# Minibinder design against a Pseudomonas RidA family protein

## The starting design and how it sits

The target is a RidA family protein from Pseudomonas, possibly a single domain of it: MMTDRITRCDGPFRHIIQDGVEVDGWIYLSGQLSVDQDAQLVGGDDLAQQFQGAYRNVEATLRSFAADMGHVVEETLFVTDIRAFLARSDELFALRTQAYGGEPRVAQTLVQVVALGVPGAMVEIKCVARR

The starting design is a helical minibinder of 93 residues: SSSSLEDEVEEGIVAVFIIVFKAQLRFLKEKVAKRDPEDPEKIRRKFKQKLKLLKEALRENPNISSSSRRELEDIYEEVEELLREFNRQQRRQ

Modelled complex:
Amino acid sequence: MMTDRITRCDGPFRHIIQDGVEVDGWIYLSGQLSVDQDAQLVGGDDLAQQFQGAYRNVEATLRSFAADMGHVVEETLFVTDIRAFLARSDELFALRTQAYGGEPRVAQTLVQVVALGVPGAMVEIKCVARR
Amino acid sequence: SSSSLEDEVEEGIVAVFIIVFKAQLRFLKEKVAKRDPEDPEKIRRKFKQKLKLLKEALRENPNISSSSRRELEDIYEEVEELLREFNRQQRRQ
């Protein structure tokens, strides 16, 4: 019988998706939105507050695997309005640097999407980490 | 001439939003039923945000089916009633 060496982390949508899955030291995070433990949007319609909230959830999910932002190797930023994001890029990338505790050394993609899966969500952060 | 692709996109978005709104409503119902000690103003802000987002979903997706529109409207009315019940509970304390 093949022993399952997969660890999973529950989140506010645990009936549908896991917040993260670890396989052999690779941690695959579901995209994180700025939501609280009751799946309610945090930060209103403020892109910067949602960006910070999403990173807090990335860090919290990593912590449940005994990892931190320093273990992230790849991130994808999904936004609903890339022009609004880039218009505030200095501010938003400073918040990102704060979330990583220094200059991030990660592969990155930034892309606009038509909509995100939670009403009012403006940004979703998808990460892959290696412990 | 109508655009059936735009109608299909709106219907798809709203179908997902209905699932999420229902999940979020379940958590709010738990707060009211448990008389949660969390800050009442924080909970009221969650209710008000939900009502705003439901109105926005209805406004931004005018071409959805009548059944999807009715579902969003039913959720809106349920959130309103739940907020009124929450406010009544808080005034008694």
């Amino acid at each position: 019988m093949m022993t399952d060496r997969i660890t999973r982390c529950d989140g506010p949508f645990r009936h549908i998706i896991q917040d993260g899955v670890e396989v052999d030291g690779w941690i695959y995070l579901s995209g994180q939105l700025s939501v609280d433990q009751d799946a309610q949007l945090v930060g209103g319609d403020d892109l910067a507050q949602q960006f910070q909230g999403a990173y807090r959830n990335v860090e919290a999910t990593l912590r449940s695997f005994a990892a931190d932002m320093g273990h992230v190797v790849e991130e994808t930023l999904f936004v609903t309005d890339i022009r609004a994001f880039l218009a505030r890029s200095d501010e938003l990338f400073a918040l990102r640097t704060q979330a990583y505790g220094g200059e991030p050394r990660v592969a990155q993609t930034l892309v606009q999407v038509v909509a995100l899966g939670v009403p009012g969500a403006m940004v979703e952060i998808k990460c892959v980490a290696r412990r | 001439s109508s655009s059936s692709l735009e109608d299909e996109v709106e219907e798809g978005i709203v179908a997902v939003f209905i699932i999420v709104f229902k999940a979020q409503l379940r958590f709010l119902k738990e707060k009211v039923a448990k008389r949660d000690p969390e800050d009442p103003e924080k909970i009221r802000r969650k209710f008000k945000q939900k009502l705003k987002l439901l109105k926005e979903a209805l406004r931004e997706n005018p071409n959805i089916s009548s059944s999807s529109r009715r579902e969003l409207e039913d959720i809106y009315e349920e959130v309103e009633e739940l907020l009124r019940e929450f406010n009544r509970q808080q005034r008694r304390q």

All structures and effects described here are computed, not measured.

The binder lays two helices across the target's loops. On helix 1, I13, V16, F17, V20 and F21 cover target residues between A115 and P119, with V20 also reaching target F13. Further along, binder Q24, F27 and K31 meet the target's D38–Q40 stretch. Helix 2 brings K46, Q49, K50 and K52 to the largely polar region from target D36 to D45, and L53 to target P119.

Each variant is compared with the reference, the best design up to that point.

## Helix 2 beside target L41 and P119

The first substitution is L53→Y, replacing a leucine that rests on target P119. I'd call it neutral for predicted binding, so the reference stays. The tyrosine keeps P119, reaches target L41 and G120, and hydrogen-bonds to target D45. There is apparently room for a ring, but extra contacts need not bring a gain.

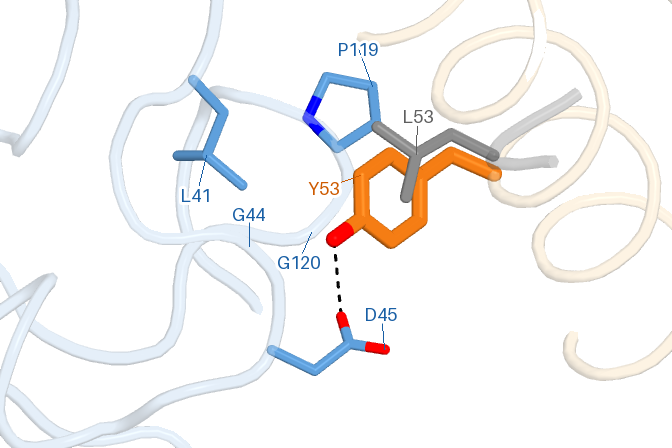
L53→Y near target L41, D45, P119 and G120, with the old side chain gray, the new one orange and target residues blue. In every panel, a dashed line is a polar contact in that particular model; some don't hold up in repeat predictions, and the text doesn't count them.

Q49→K changes a glutamine that lies against target L41 and hydrogen-bonds to its backbone. Carrying it, the binder is predicted to bind worse than the reference. No reliable pose emerges, so I can only infer that lysine is a poor stand-in for an amide that can both donate and accept hydrogen bonds.

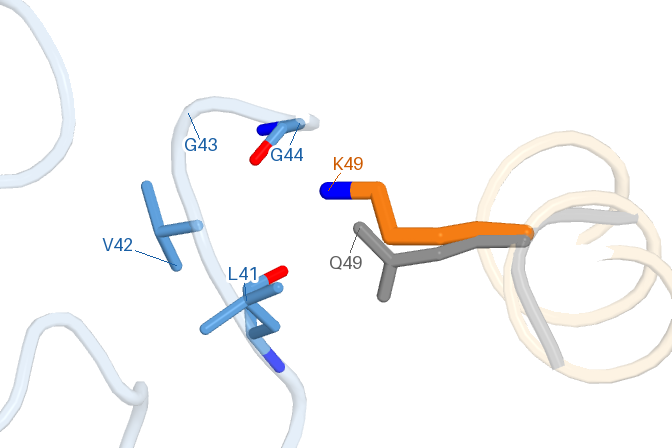
Q49→K laid onto the earlier design's pose, beside target L41, V42, G43 and G44.

## Helix 1 and the flanking loops

I13→Y replaces the binder's contact with target A115. Predicted binding is severely impaired. The variant cannot be placed with confidence; a long, polar-tipped ring may not fit where the compact isoleucine sits.

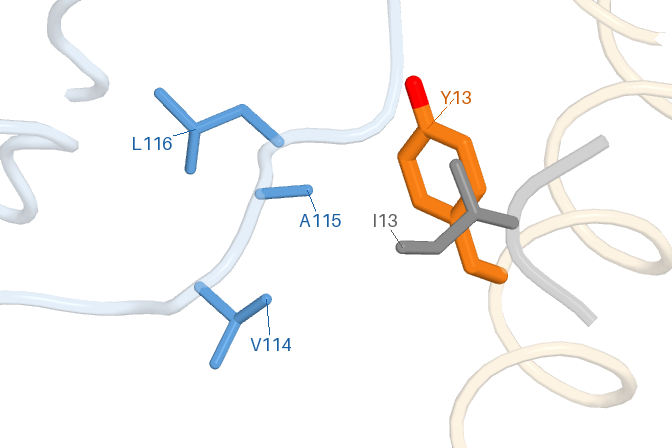
I13→Y beside target V114, A115 and L116.

The next variant combines F27→H, Q49→G and L53→R. The original residues touch target D38 and A39, L41, and P119, respectively. In a word, the prediction is worse. The pose is uncertain and no substitution can be singled out, although glycine both removes the Q49 amide and tends to destabilize helices.

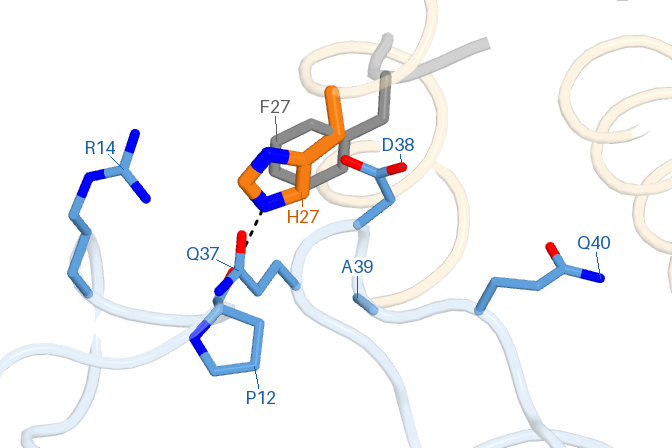
F27→H near target P12, R14 and Q37 through Q40.

F17→H alters a ring that leans on target P119. In this binder, it greatly boosts predicted binding, and the variant becomes the reference. Histidine keeps the proline contact and adds a hydrogen bond to the backbone of target L116. The likely advantage is a ring that still covers a nonpolar surface while satisfying an exposed backbone group, which phenylalanine cannot do.

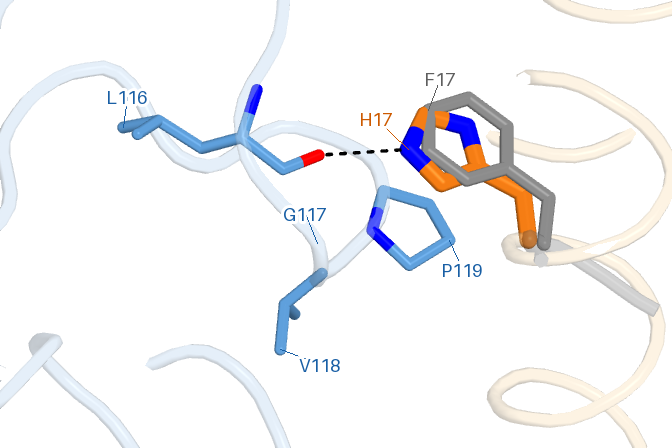
F17→H against target L116, G117, V118 and P119.

## A binder loop and the contacts around target D38

N61→Y sits in a binder loop, where the asparagine has no lasting contact with the target. The variant is expected to bind about the same and is not kept. Tyrosine also makes no stable contact, which probably explains the indifference.

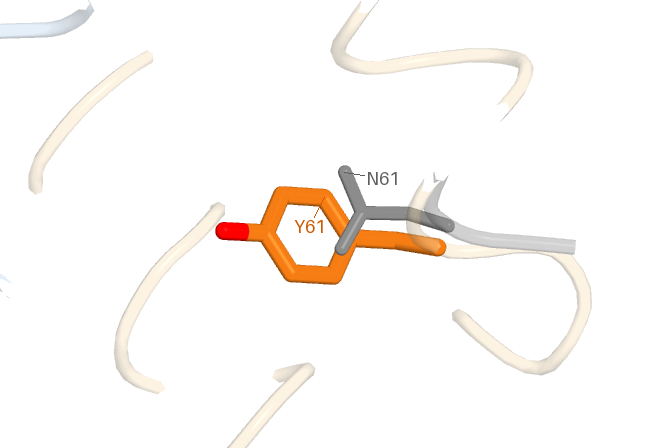
N61→Y, with no target residue close enough to draw.

K31→H replaces a lysine that forms a salt bridge with target D38. I'd call it a heavy loser for predicted binding. Histidine still hydrogen-bonds to D38, but it is shorter and mostly uncharged, so the charge pairing is probably what matters. Binder Q24, F27 and L28 also lose contacts with target A39 and Q40.

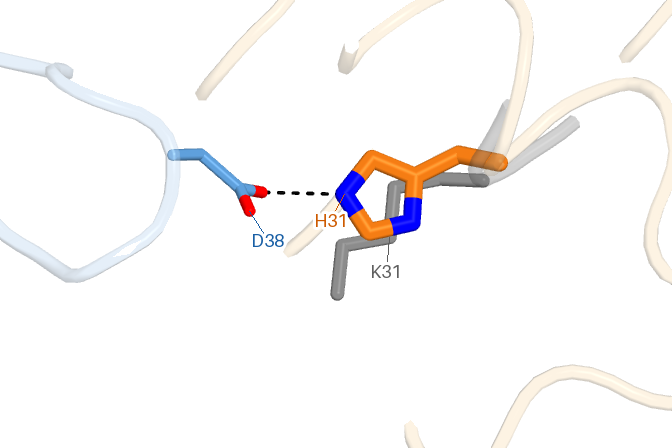
K31→H facing target D38.

V20→Y, Q24→Y and K46→I come together. V20 sits against target F13, V118 and P119; Q24 touches target A39 and Q40 and hydrogen-bonds to both; K46 pairs with target D36 and D38 and touches Q40. Carrying all three, the binder is modelled to bind worse than the reference.

Y20 loses target F13, Y24 moves to target P12 and the D38 backbone, and I46 touches D38 and Q40 without any salt bridge. Contacts shift elsewhere too, including the loss of binder Q49's packing against target L41. The bulky rings may displace the helix, but their effect cannot be separated from the lost charge.

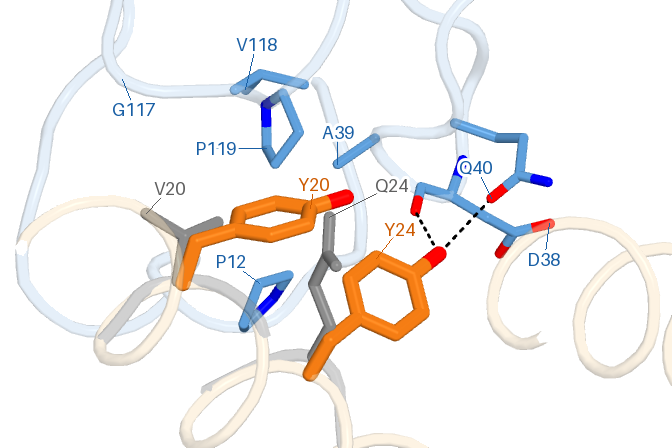
Q24→Y and V20→Y, with the old binder laid onto the new pose, near target P12, D38–Q40 and G117–P119.

## Around target Q40

L28→I changes a leucine that touches target Q40 in the current reference. Predicted binding is essentially unchanged, and leucine stays. Isoleucine makes the same contact, suggesting that branching matters little here.

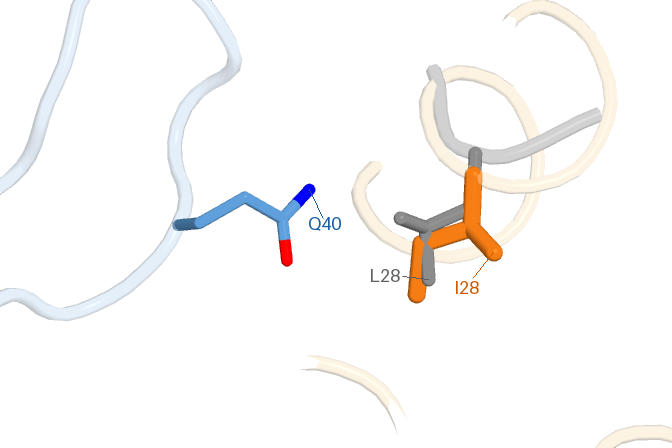
L28→I beside target Q40.

F27→Y, L28→F and Q49→A replace residues that contact target D38 and A39, Q40, and L41, respectively. Summed up in a word, the modelled result is worse. Both new rings touch Q40, and Y27 keeps D38, but A49 no longer holds the target. Binder K31 loses its D38 salt bridge, and binder K46 leaves Q40. The missing polar anchors are a plausible cause, though no single substitution is isolated.

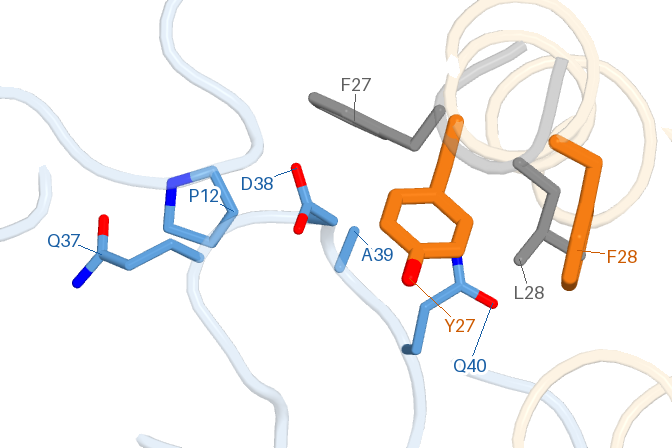
F27→Y and L28→F near target P12 and Q37 through Q40.

## The nonpolar patch at target F13, V118 and P119

V20→R replaces the valine nestled against target F13, V118 and P119. It sharply reduces predicted binding. No dependable pose is found, but a long, charged side chain would probably be both crowded and poorly solvated on this patch.

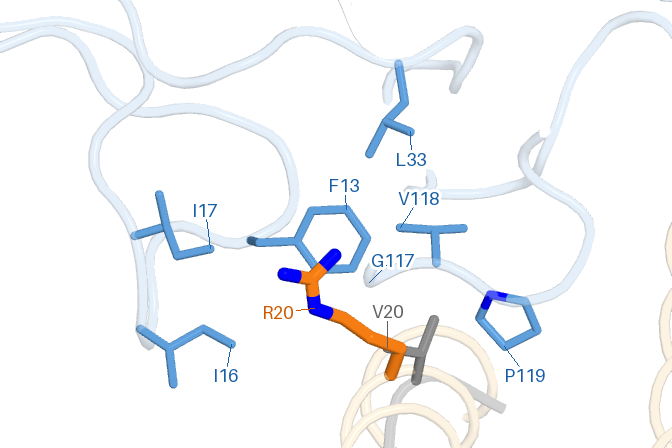
V20→R near target F13, I16, I17, L33 and G117–P119.

V20→I changes that same valine, together with L28→A and Q49→A, whose original side chains meet target Q40 and L41. This variant is expected to bind the target far worse. I20 retains the valine's partners, whereas neither alanine keeps a stable contact, and binder K46 comes off Q40. The truncations are natural suspects, but crowding by isoleucine cannot be excluded.

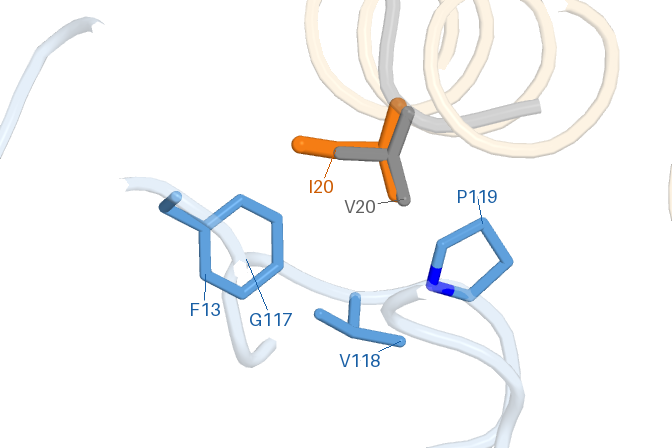
V20→I against target F13, G117, V118 and P119.

L53→V shortens the leucine resting on target P119. I'd call it a major loser for predicted binding. Valine still touches P119, while binder Q24 and L28 lose contacts with target Q40. Since tyrosine is tolerated here, valine may be too short, or its β-branching may disturb helix 2. The contacts alone do not explain so large a drop.

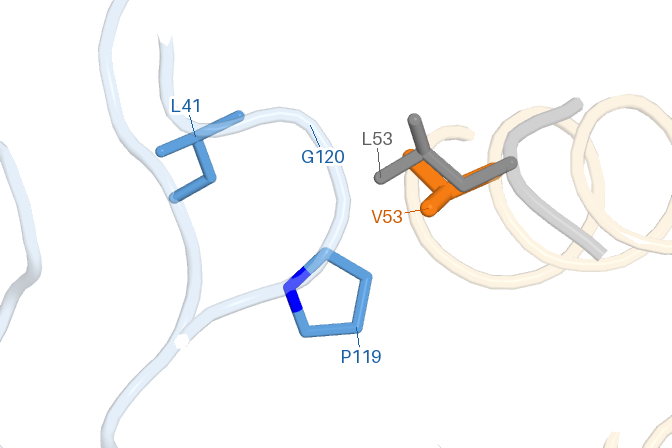
L53→V beside target L41, P119 and G120.

## The D38–Q40 loop and the binder's third helix

F27→K removes the ring lying over target D38 and A39. Carrying it, the binder is predicted to bind much like the reference, which stays. Lysine touches D38 without forming a salt bridge and loses A39, so the ring appears dispensable.

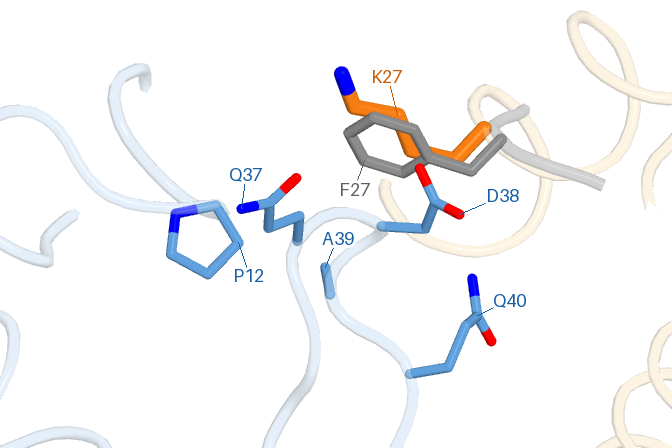
F27→K near target P12 and Q37 through Q40.

K50→I replaces a lysine that hydrogen-bonds to target Q40. Predicted binding is improved, and this variant becomes the reference. Isoleucine only grazes Q40, which now hydrogen-bonds to binder Q49. Removing the lysine may free Q40 for a better partner. Binder Q24 and L28 lose their Q40 contacts here too, so those losses alone are unlikely to explain the earlier setbacks.

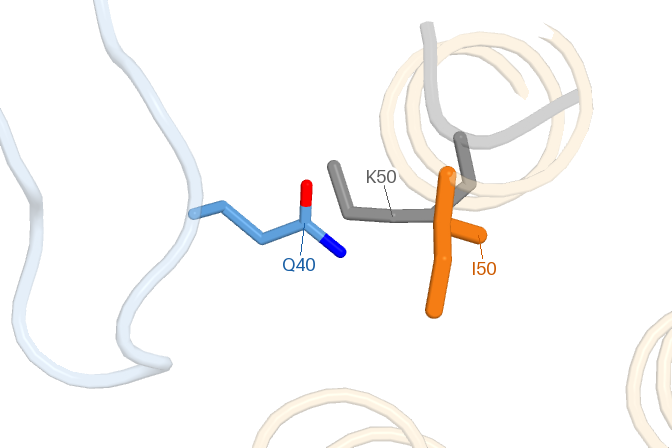
K50→I beside target Q40.

E71→D shortens a helix 3 glutamate that has no regular contact with the target. In a word, the prediction is neutral, and glutamate stays. Aspartate keeps the charge and likewise stays clear of the interface.

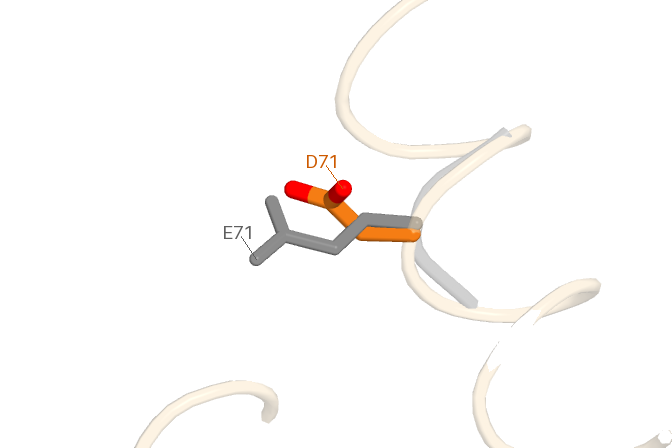
E71→D, with no target residue near enough to show.

F27→V again replaces the ring over target D38 and A39. It does not appreciably alter predicted binding and is not carried forward. Valine touches only D38, reinforcing the impression that this position accepts quite different side chains.

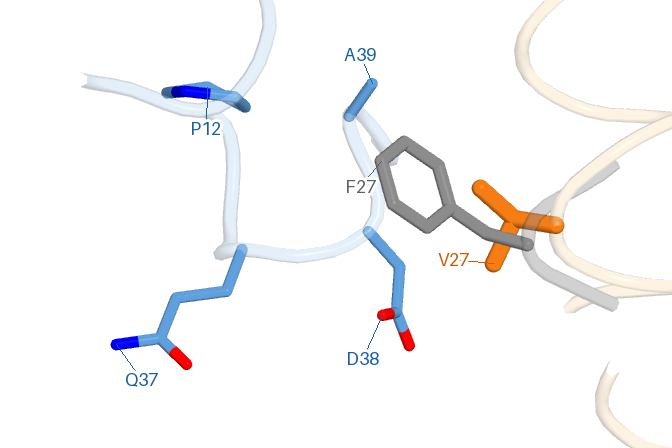
F27→V near target P12, Q37, D38 and A39.

## The edges at target F13 and D45

A23→I, F27→I and L53→R are made together. A23 has no consistent target contact, F27 covers target D38 and A39, and L53 touches target P119. The variant is expected to bind better, and it becomes the reference with all three substitutions.

I23 reaches target F13, and I27 keeps D38. R53 runs along P119 and G120 to form a salt bridge with target D45, although binder E56 now sits near that like charge. Added nonpolar cover and the new ion pair could both help, but neither is isolated. L53→R also appeared in an earlier combination that fared worse, so its company may matter.

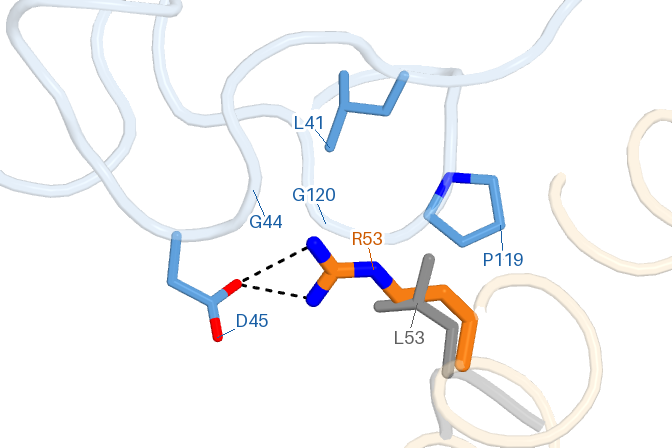
L53→R near target L41, G44, D45, P119 and G120.

R53→F replaces that arginine, with its D45 salt bridge and its contacts to target P119 and G120. I'd call it neutral for predicted binding, so arginine stays. Phenylalanine covers target L41, P119 and G120, while binder K52 and E56 both lose their interactions with D45. Broader packing and relief of repulsion may offset the lost salt bridges.

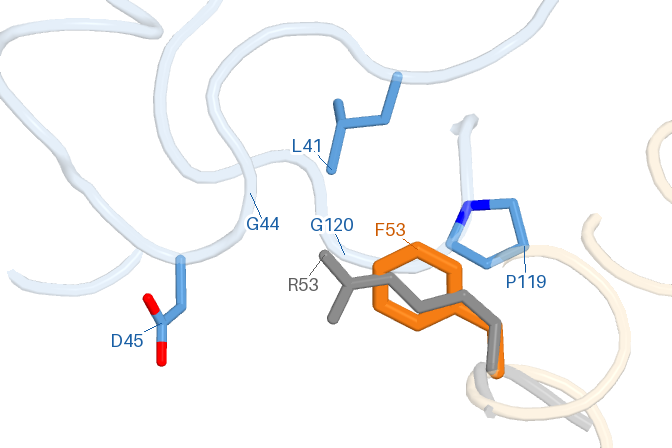
R53→F near target L41, G44, D45, P119 and G120.

## The resulting design

The best design carries F17→H, A23→I, F27→I, K50→I and L53→R: SSSSLEDEVEEGIVAVHIIVFKIQLRILKEKVAKRDPEDPEKIRRKFKQILKRLKEALRENPNISSSSRRELEDIYEEVEELLREFNRQQRRQ

It is predicted to bind far better than the starting design, with a confidently modelled interface.

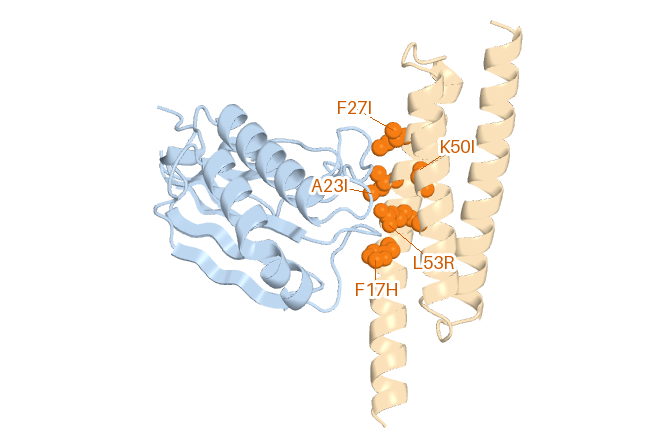
The whole final complex, with the target pale blue, the binder pale orange and side chains that differ from the start as orange spheres.

## What this target wants from a binder

Over the target's A115–P119 loop and F13, the predictions favor compact nonpolar side chains, such as binder I13 and V20, together with H17, which covers the loop and hydrogen-bonds to its backbone. Tyrosine at 13 and arginine at 20 are strongly disfavored. Binder I23 extends the cover of F13, though it is tested only in combination.

At target D38, the predictions favor lysine at binder position 31 over histidine. Binder K46 and Q24 are sensible to retain, but the evidence comes from one combined variant. Beside target Q40 and L41, they favor glutamine at binder position 49, since every variant replacing it fares worse, and isoleucine over lysine at 50.

Binder position 53 appears to need reach more than a particular charge: leucine, tyrosine, arginine and phenylalanine can each serve, while valine is best avoided. Position 27 is permissive, and the substitutions at 61 and 71 make little predicted difference. Overall, the predictions favor a close nonpolar fit around target P119, hydrogen bonds to the exposed loop backbones, and positive charge facing target D38.